# Side-chain edits in an antibody Fv against F(420)H(2) dehydrogenase subunit O

The starting design is an antibody Fv modelled against an archaeal protein, F(420)H(2) dehydrogenase subunit O, where it spans helices, a loop and neighbouring strands.

Target sequence: MADCDLCGVGRPTLCPLKVHVQRFYSAYPKGMWMNLCEECTEATHDSFQLNSEKSGNKCQLCGKKGEQLYAVEIRIPDFSEPYYKEDERALCADCLQAGEDAYNRRQKEKAEEHEH

Starting design: VH: EVQLLESGGGLVQPGGSLRLSCAASGFTISDYFMSWVRQAPGKGLEWVSSIGRRFGRTYYADSVKGRFTISRDNSKNTLYLQMNSLRAEDTAVYYCARAPVDSEGSYLGEPVWGQGTTVTVSS VL: QAVLTQPASLSASPGASASLTCTLRSGISVGINYIYWYQQKPGSPPQYLLRYYSESYKQQGSGVPSRFSGSKDASANAGILLISGLQSEDEADYYCMIFLNKRMVFGGGTKLTVL

The two are predicted to dock like this:
Amino acid sequence: MADCDLCGVGRPTLCPLKVHVQRFYSAYPKGMWMNLCEECTEATHDSFQLNSEKSGNKCQLCGKKGEQLYAVEIRIPDFSEPYYKEDERALCADCLQAGEDAYNRRQKEKAEEHEH
Amino acid sequence: EVQLLESGGGLVQPGGSLRLSCAASGFTISDYFMSWVRQAPGKGLEWVSSIGRRFGRTYYADSVKGRFTISRDNSKNTLYLQMNSLRAEDTAVYYCARAPVDSEGSYLGEPVWGQGTTVTVSS
Amino acid sequence: QAVLTQPASLSASPGASASLTCTLRSGISVGINYIYWYQQKPGSPPQYLLRYYSESYKQQGSGVPSRFSGSKDASANAGILLISGLQSEDEADYYCMIFLNKRMVFGGGTKLTVL
Repeated sequence: MADCDLCGVGRPTLCPLKVHVQRFYSAYPKGMWMNLCEECTEATHDSFQLNSEKSGNKCQLCGKKGEQLYAVEIRIPDFSEPYYKEDERALCADCLQAGEDAYNRRQKEKAEEHEH
Repeated sequence: EVQLLESGGGLVQPGGSLRLSCAASGFTISDYFMSWVRQAPGKGLEWVSSIGRRFGRTYYADSVKGRFTISRDNSKNTLYLQMNSLRAEDTAVYYCARAPVDSEGSYLGEPVWGQGTTVTVSS
Repeated sequence: QAVLTQPASLSASPGASASLTCTLRSGISVGINYIYWYQQKPGSPPQYLLRYYSESYKQQGSGVPSRFSGSKDASANAGILLISGLQSEDEADYYCMIFLNKRMVFGGGTKLTVL
């Protein structure tokens, strides 16, 4: 079980995506692989469709500054009922597109599993 | 087959109330962003209200905020619109719509519309 | 200023192509919005045609002929619905829609006449 790169929570299923991380651009000029859990992948898919603008300093996935950011609604485990709290992350459009690609790949995998 | 069926429309006096229902079949309404959209006679489409899937947050057009309440009953797979303090300008066909945002796991999820129910606000 | 602007009417001949535009208000970029298109015939509910974000992110509605397609004109800040091989049954009202901060925003609609 590894941590989701968006919510920070350890998850059994991770959906890989390729991101151009600002501070690692020289080391990974073609981008680097990061992981989102299924919930965060779904949340980026929702944000990609709903265009929920958000103020912020930098993209919370790739670190780019000076871009329009979009709210991604996530859940983080909590000790009190309902045993989660709502939170937001701010992503740029490029990272939302990468998340949409991860969502589509995951949905295709699930569809193929049901066919077999 | 995915279907939405609206009911509860009718003739009501200004200041009155109605509750619209939208029965869904072929999918689970809590998996989708669900909306009400209305169309006044001879006019275009106007979004009224939505309820989100993840946290059940509700959203309203400014023209209905404070007067209308969207809700859902997941055990009956039914969406509702409680309309209070009705005005003549609320006269329209009201459509229930499955918005183009889904969590069903289908990467081809698409909008679905019901047949509509007519609300007439007149003395 | 309206969020989405569509011409009120458009006419084209059978067999020709029609290009329906949906222009976004200054300050709202077409490049970061899915553009949704709906067809409505008199006495009927709207029917979903397609949505277009880019060639990588698009969807044709179930049963919608391939002669309907979406695109964008970035220089005009507009979404475009192209209908090729126009048929008489394509005569209808056409609405575009975007999500803006989780709200659905519709254009005023274009009445397409096939003469």

Numbering runs sequentially along each chain, with no antibody scheme. Binder residues are marked VH or VL.

CDR-H2 faces a largely acidic surface. VH R53 forms a salt bridge with target D46, VH R57 pairs with target E73 and E86, and VH F55 lies across the strands. Target L50 sits among VH F33, VL F99 and VL K102, while CDR-L3 makes backbone hydrogen bonds to target L50 and N51. VL Y34, Y53 and Y57 gather around target F48.

All structures and effects on binding described here come from computation, and none has been measured.

## Trial 1: VH G105→Y

VH G105→Y is predicted to be neutral. The CDR-H3 glycine only grazes target Q107, whereas the tyrosine rests against target N104 on the same helix. The added contact brings no evident benefit, so the starting design remains the running best.

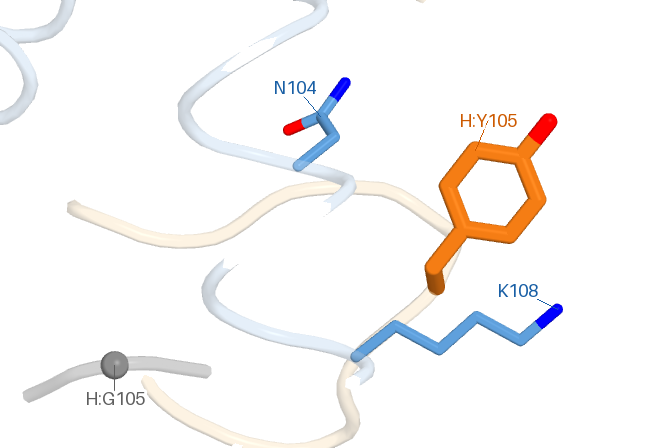
VH G105→Y near target N104 and K108, with the old binder laid onto the new pose, the old residue gray, the new one orange and target residues blue. In every panel, a dashed line is a polar contact in that particular model; the description keeps to bonds found in a majority of the models.

## Trial 2: VH F55→A

VH F55→A gives a large predicted loss and is dropped. The phenylalanine covers target E73, I74, R75, Y84 and E86, while the alanine variant cannot be placed reliably. A methyl group probably leaves too much of this strand surface uncovered.

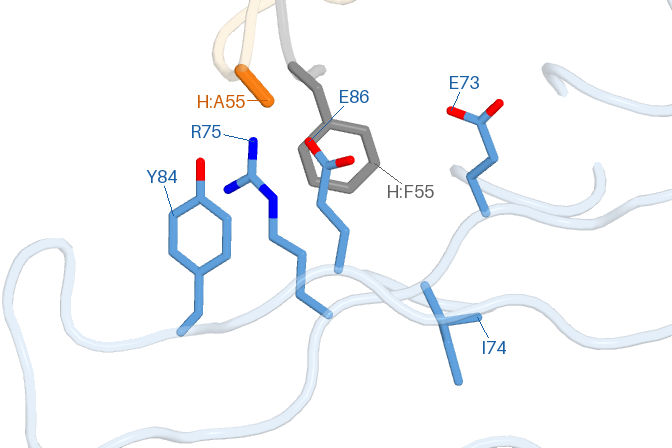
VH F55→A with target E73, I74, R75, Y84 and E86.

## Trial 3: VL F99→Y

VL F99→Y brings a predicted gain and becomes the running best. Either ring at this CDR-L3 position sits against target Q49 and L50, and the new hydroxyl has no evident target partner. Elsewhere, VH R54 gains a salt bridge to target E39 and VL N101 settles against target E53. A small shift in docking may be responsible, since the local contacts do not explain the gain.

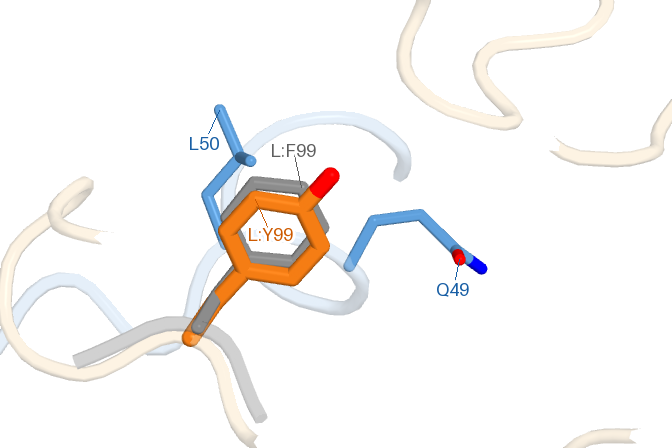
VL F99→Y beside target Q49 and L50.

## Trial 4: VL Y53→I

VL Y53→I is predicted to be harmless, with no advantage to carry forward. Isoleucine keeps this CDR-L2 position in touch with target F48 but cannot make the tyrosine's hydrogen bond to target Q97. That bond looks dispensable, although a new one from VL N101 to target E53 may compensate.

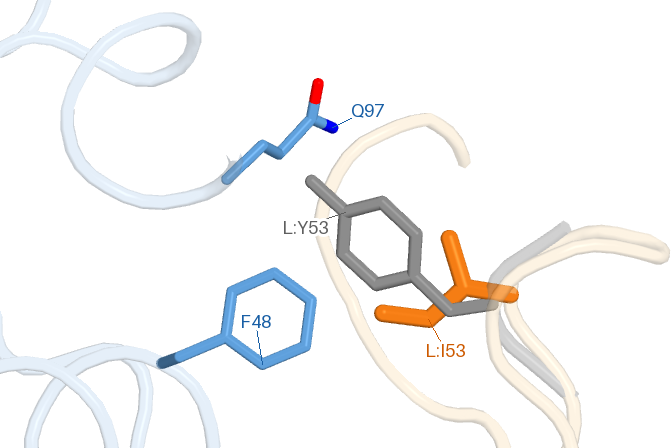
VL Y53→I with target F48 and Q97.

## Trial 5: VH V101→R

With VH V101→R, predicted binding is essentially unchanged, and the running best stays. The CDR-H3 valine only brushes target H45 and D46, while arginine reaches a salt bridge with target E42. Target Q49 gains contact with VH P100 but loses a hydrogen bond from VL Y36. The cost of desolvating and ordering a long charged side chain may cancel the new pairing.

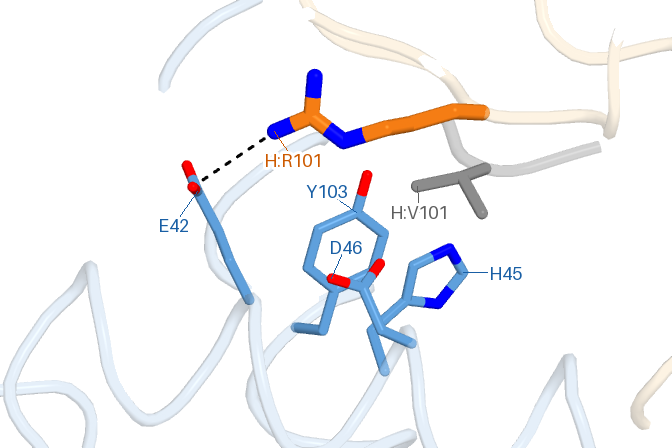
VH V101→R among target E42, H45, D46 and Y103.

## Trial 6: VH D102→S

VH D102→S is predicted to be helpful and joins VL Y99 in the running best. With aspartate, the CDR-H3 backbone here hydrogen-bonds to target H45 and Y103. With serine only the bond to target Y103 remains, and VH R54 also loses a backbone bond to target R75.

These contacts do not account for the gain. One plausible reason is that removing a negative charge eases repulsion from an acidic target surface.

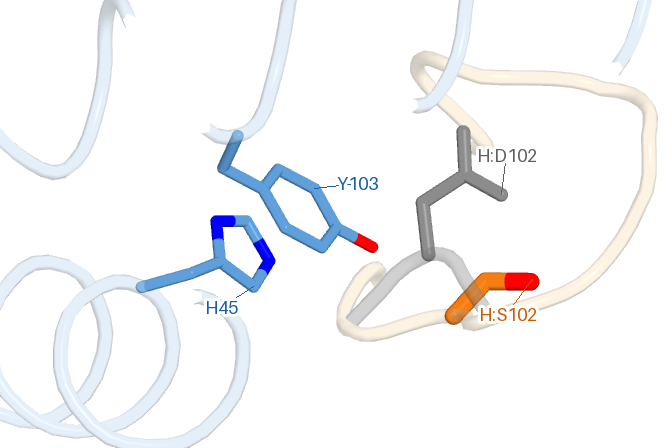
VH D102→S beside target H45 and Y103.

## Trial 7: VH G105→Y

VH G105→Y, now on the updated running best, makes no appreciable predicted difference. Neither glycine nor tyrosine holds a lasting target contact in this background, and the edit is left out.

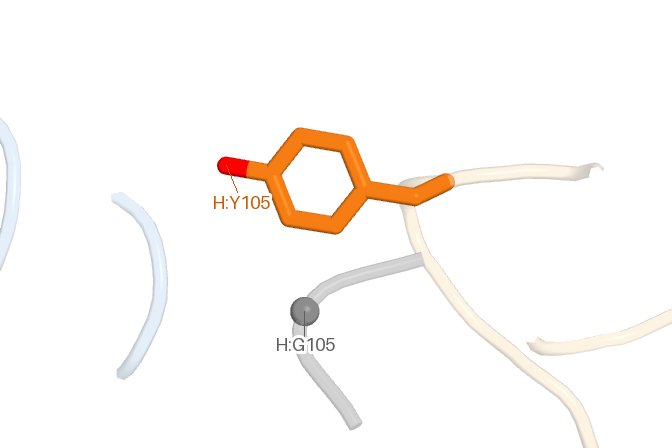
VH G105→Y, with the old binder overlaid on the new pose and no target residue near enough to draw.

## Trial 8: VH F33→W

The prediction for VH F33→W is level with the running best, so phenylalanine stays. Both rings at this CDR-H1 position lean on target L50, and VH F55 picks up contact with target R75 in the variant. The smaller ring apparently covers the leucine well enough.

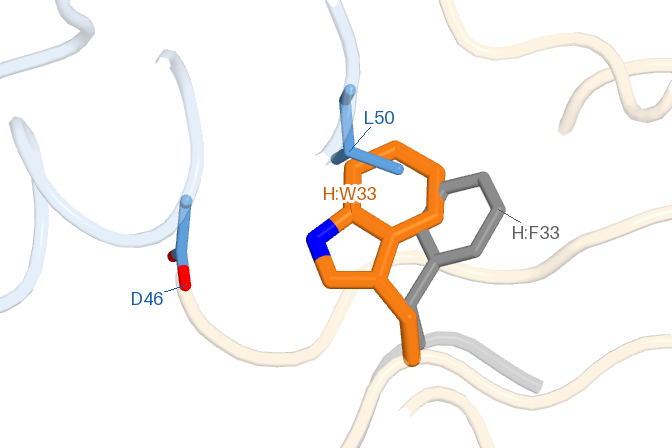
VH F33→W with target D46 and L50.

## Trial 9: VL Y53→G

VL Y53→G is predicted to be harmless but is not adopted. Glycine gives up both the packing against target F48 and the hydrogen bond to target Q97. Meanwhile VL I32 meets target A93, VL N33 rests on target N51, and VH F55 touches target R75. These contacts may offset the loss, or the neighbouring VL tyrosines may suffice for this patch.

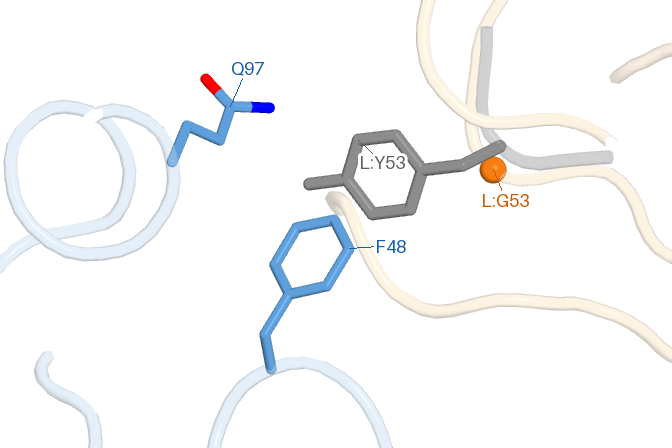
VL Y53→G with target F48 and Q97.

## Trial 10: VH G105→D

VH G105→D yields neither a predicted gain nor a loss, and glycine stays. Neither residue engages the target steadily, though VH F55 again gains contact with target R75. An added negative charge is tolerated here, so any charge effect at VH 102 is probably local.

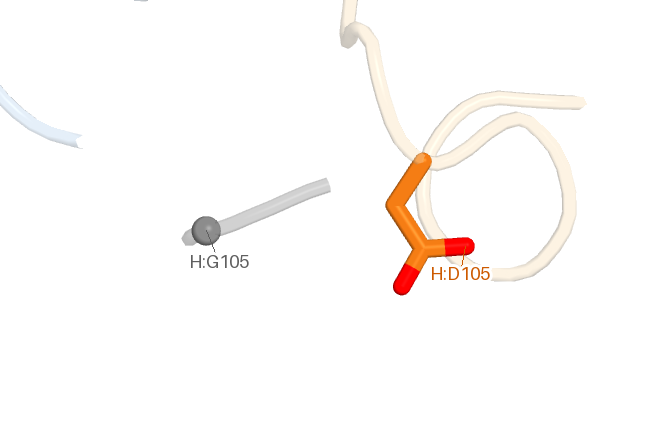
VH G105→D, with the old binder overlaid on the new pose and no target residue within drawing range.

## Trial 11: VH R54→H

VH R54→H is predicted to be harmful and is discarded. In the running best, this CDR-H2 arginine hydrogen-bonds to the backbone of target E39 and E73 and lies against target A43. Histidine instead bonds to target E42.

New packing of VH F55 on target R75 and VL Y99 on target Q49 does not make up the difference. Shorter and mostly uncharged, histidine probably cannot link helix and strand as arginine does.

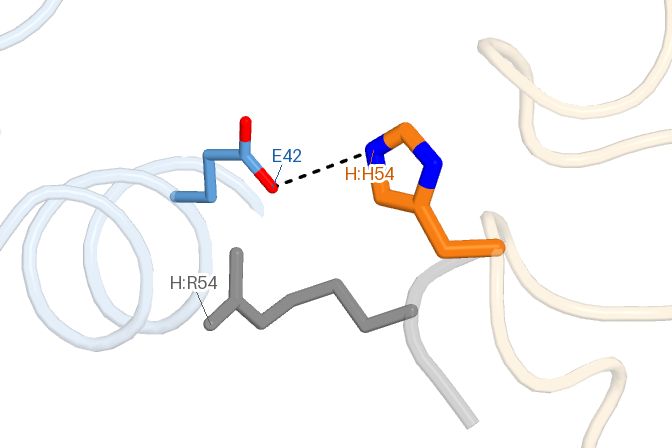
VH R54→H near target E42, with the old binder overlaid on the new pose.

## Trial 12: VH F55→R

A predicted loss follows VH F55→R, so the running best keeps phenylalanine. The ring lies on target E73 and E86, while arginine contacts only target E86, adding a salt bridge to it. Next door, VH R54 loses its hold on target A43 and the backbone of target E39.

Together with the alanine result, this suggests that the site prefers a broad nonpolar face, even among glutamates. Another arginine may also crowd an already positive loop.

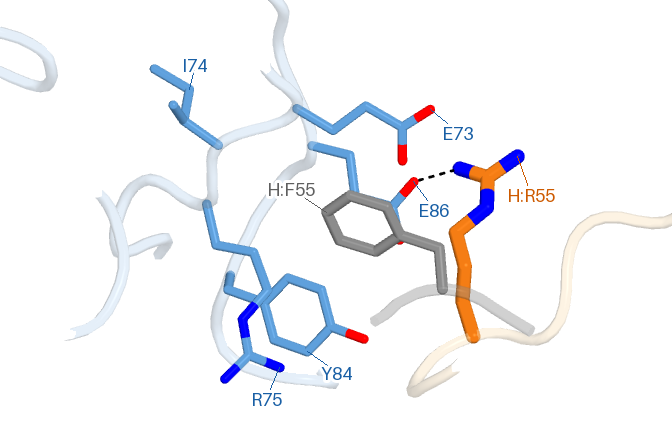
VH F55→R with target E73, I74, R75, Y84 and E86.

## Trial 13: VH L108→Y

VH L108→Y leaves predicted binding about where it is and is not kept. Neither side chain at this CDR-H3 position makes a persistent target contact. Target R75 gains a backbone hydrogen bond from VH R54 and packing from VH F55, without apparent benefit.

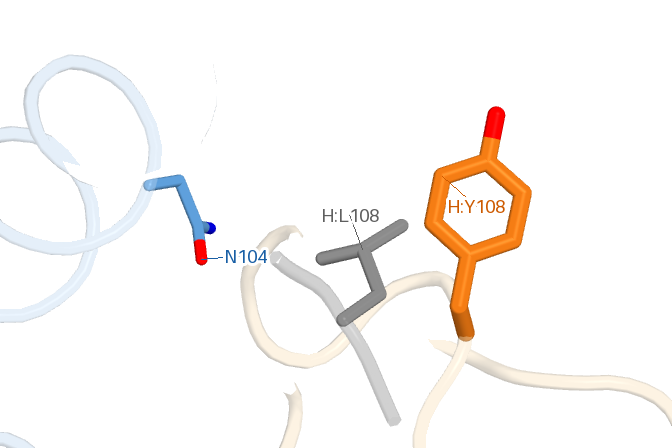
VH L108→Y near target N104.

## Trial 14: VL K102→N

VL K102→N produces a predicted gain and enters the running best. The CDR-L3 lysine lies against target L50 and forms a salt bridge with target E73. Asparagine gives those up, keeps the backbone-to-backbone bond with target L50, and adds a hydrogen bond to target S52. VH R57 also trades its salt bridge with target E86 for one with target E88.

A short polar side chain may suit this target loop better, and the lysine's charge may be redundant because VH R57 already pairs with target E73.

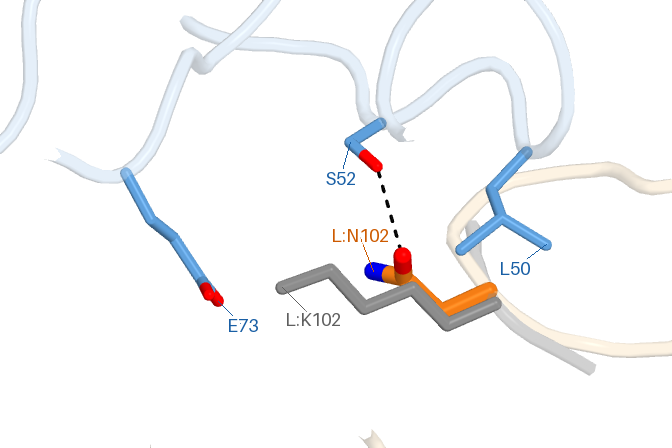
VL K102→N with target L50, S52 and E73.

## Trial 15: VH G105→Y

On this running best, VH G105→Y is again predicted to be neutral and is not retained. Glycine has no stable target contact, while tyrosine lies against target Q107 and A111. The ring finds different partners, or none, in each background, which suggests that it has no well-defined pocket.

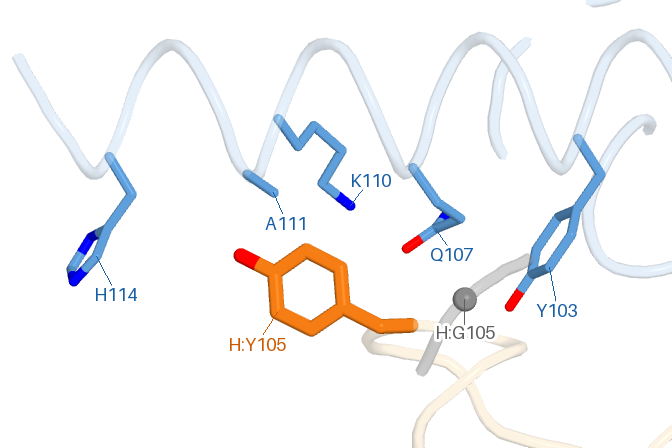
VH G105→Y near target Y103, Q107, K110, A111 and H114, with the old binder overlaid on the new pose.

## The final design: VL F99→Y, VH D102→S and VL K102→N

Best design overall: VH: EVQLLESGGGLVQPGGSLRLSCAASGFTISDYFMSWVRQAPGKGLEWVSSIGRRFGRTYYADSVKGRFTISRDNSKNTLYLQMNSLRAEDTAVYYCARAPVSSEGSYLGEPVWGQGTTVTVSS VL: QAVLTQPASLSASPGASASLTCTLRSGISVGINYIYWYQQKPGSPPQYLLRYYSESYKQQGSGVPSRFSGSKDASANAGILLISGLQSEDEADYYCMIYLNNRMVFGGGTKLTVL

Together, these edits give a large predicted gain over the start, and the modelled interface carries moderate confidence.

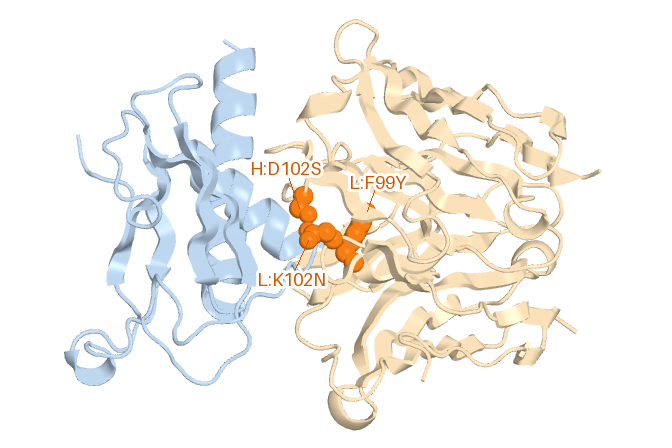
The final complex, with the target pale blue, the binder pale orange and the side chains changed from the start as orange spheres.

## What this target wants from a binder

The predictions favor a CDR-H2 that combines positive charge with an aromatic ring. VH R54 reaches target E39, E42 and A43, and VH F55 covers target E73, R75 and E86. VH R53 and R57 supply further salt bridges, though no trial tests them.

Around target L50 and the following loop, the predictions favor an aromatic ring at VH 33, tyrosine at VL 99 and asparagine at VL 102, alongside the CDR-L3 backbone hydrogen bonds. At VH 102, near target Y103, they prefer neutral serine to aspartate. VL Y34 and Y57, both untested, cover target F48, while VL 53 tolerates even glycine.

The edits to avoid, as modelled, are alanine or arginine at VH 55 and histidine at VH 54. Larger side chains at VH 33, 101, 105 and 108 bring no predicted gain, even where they add a contact.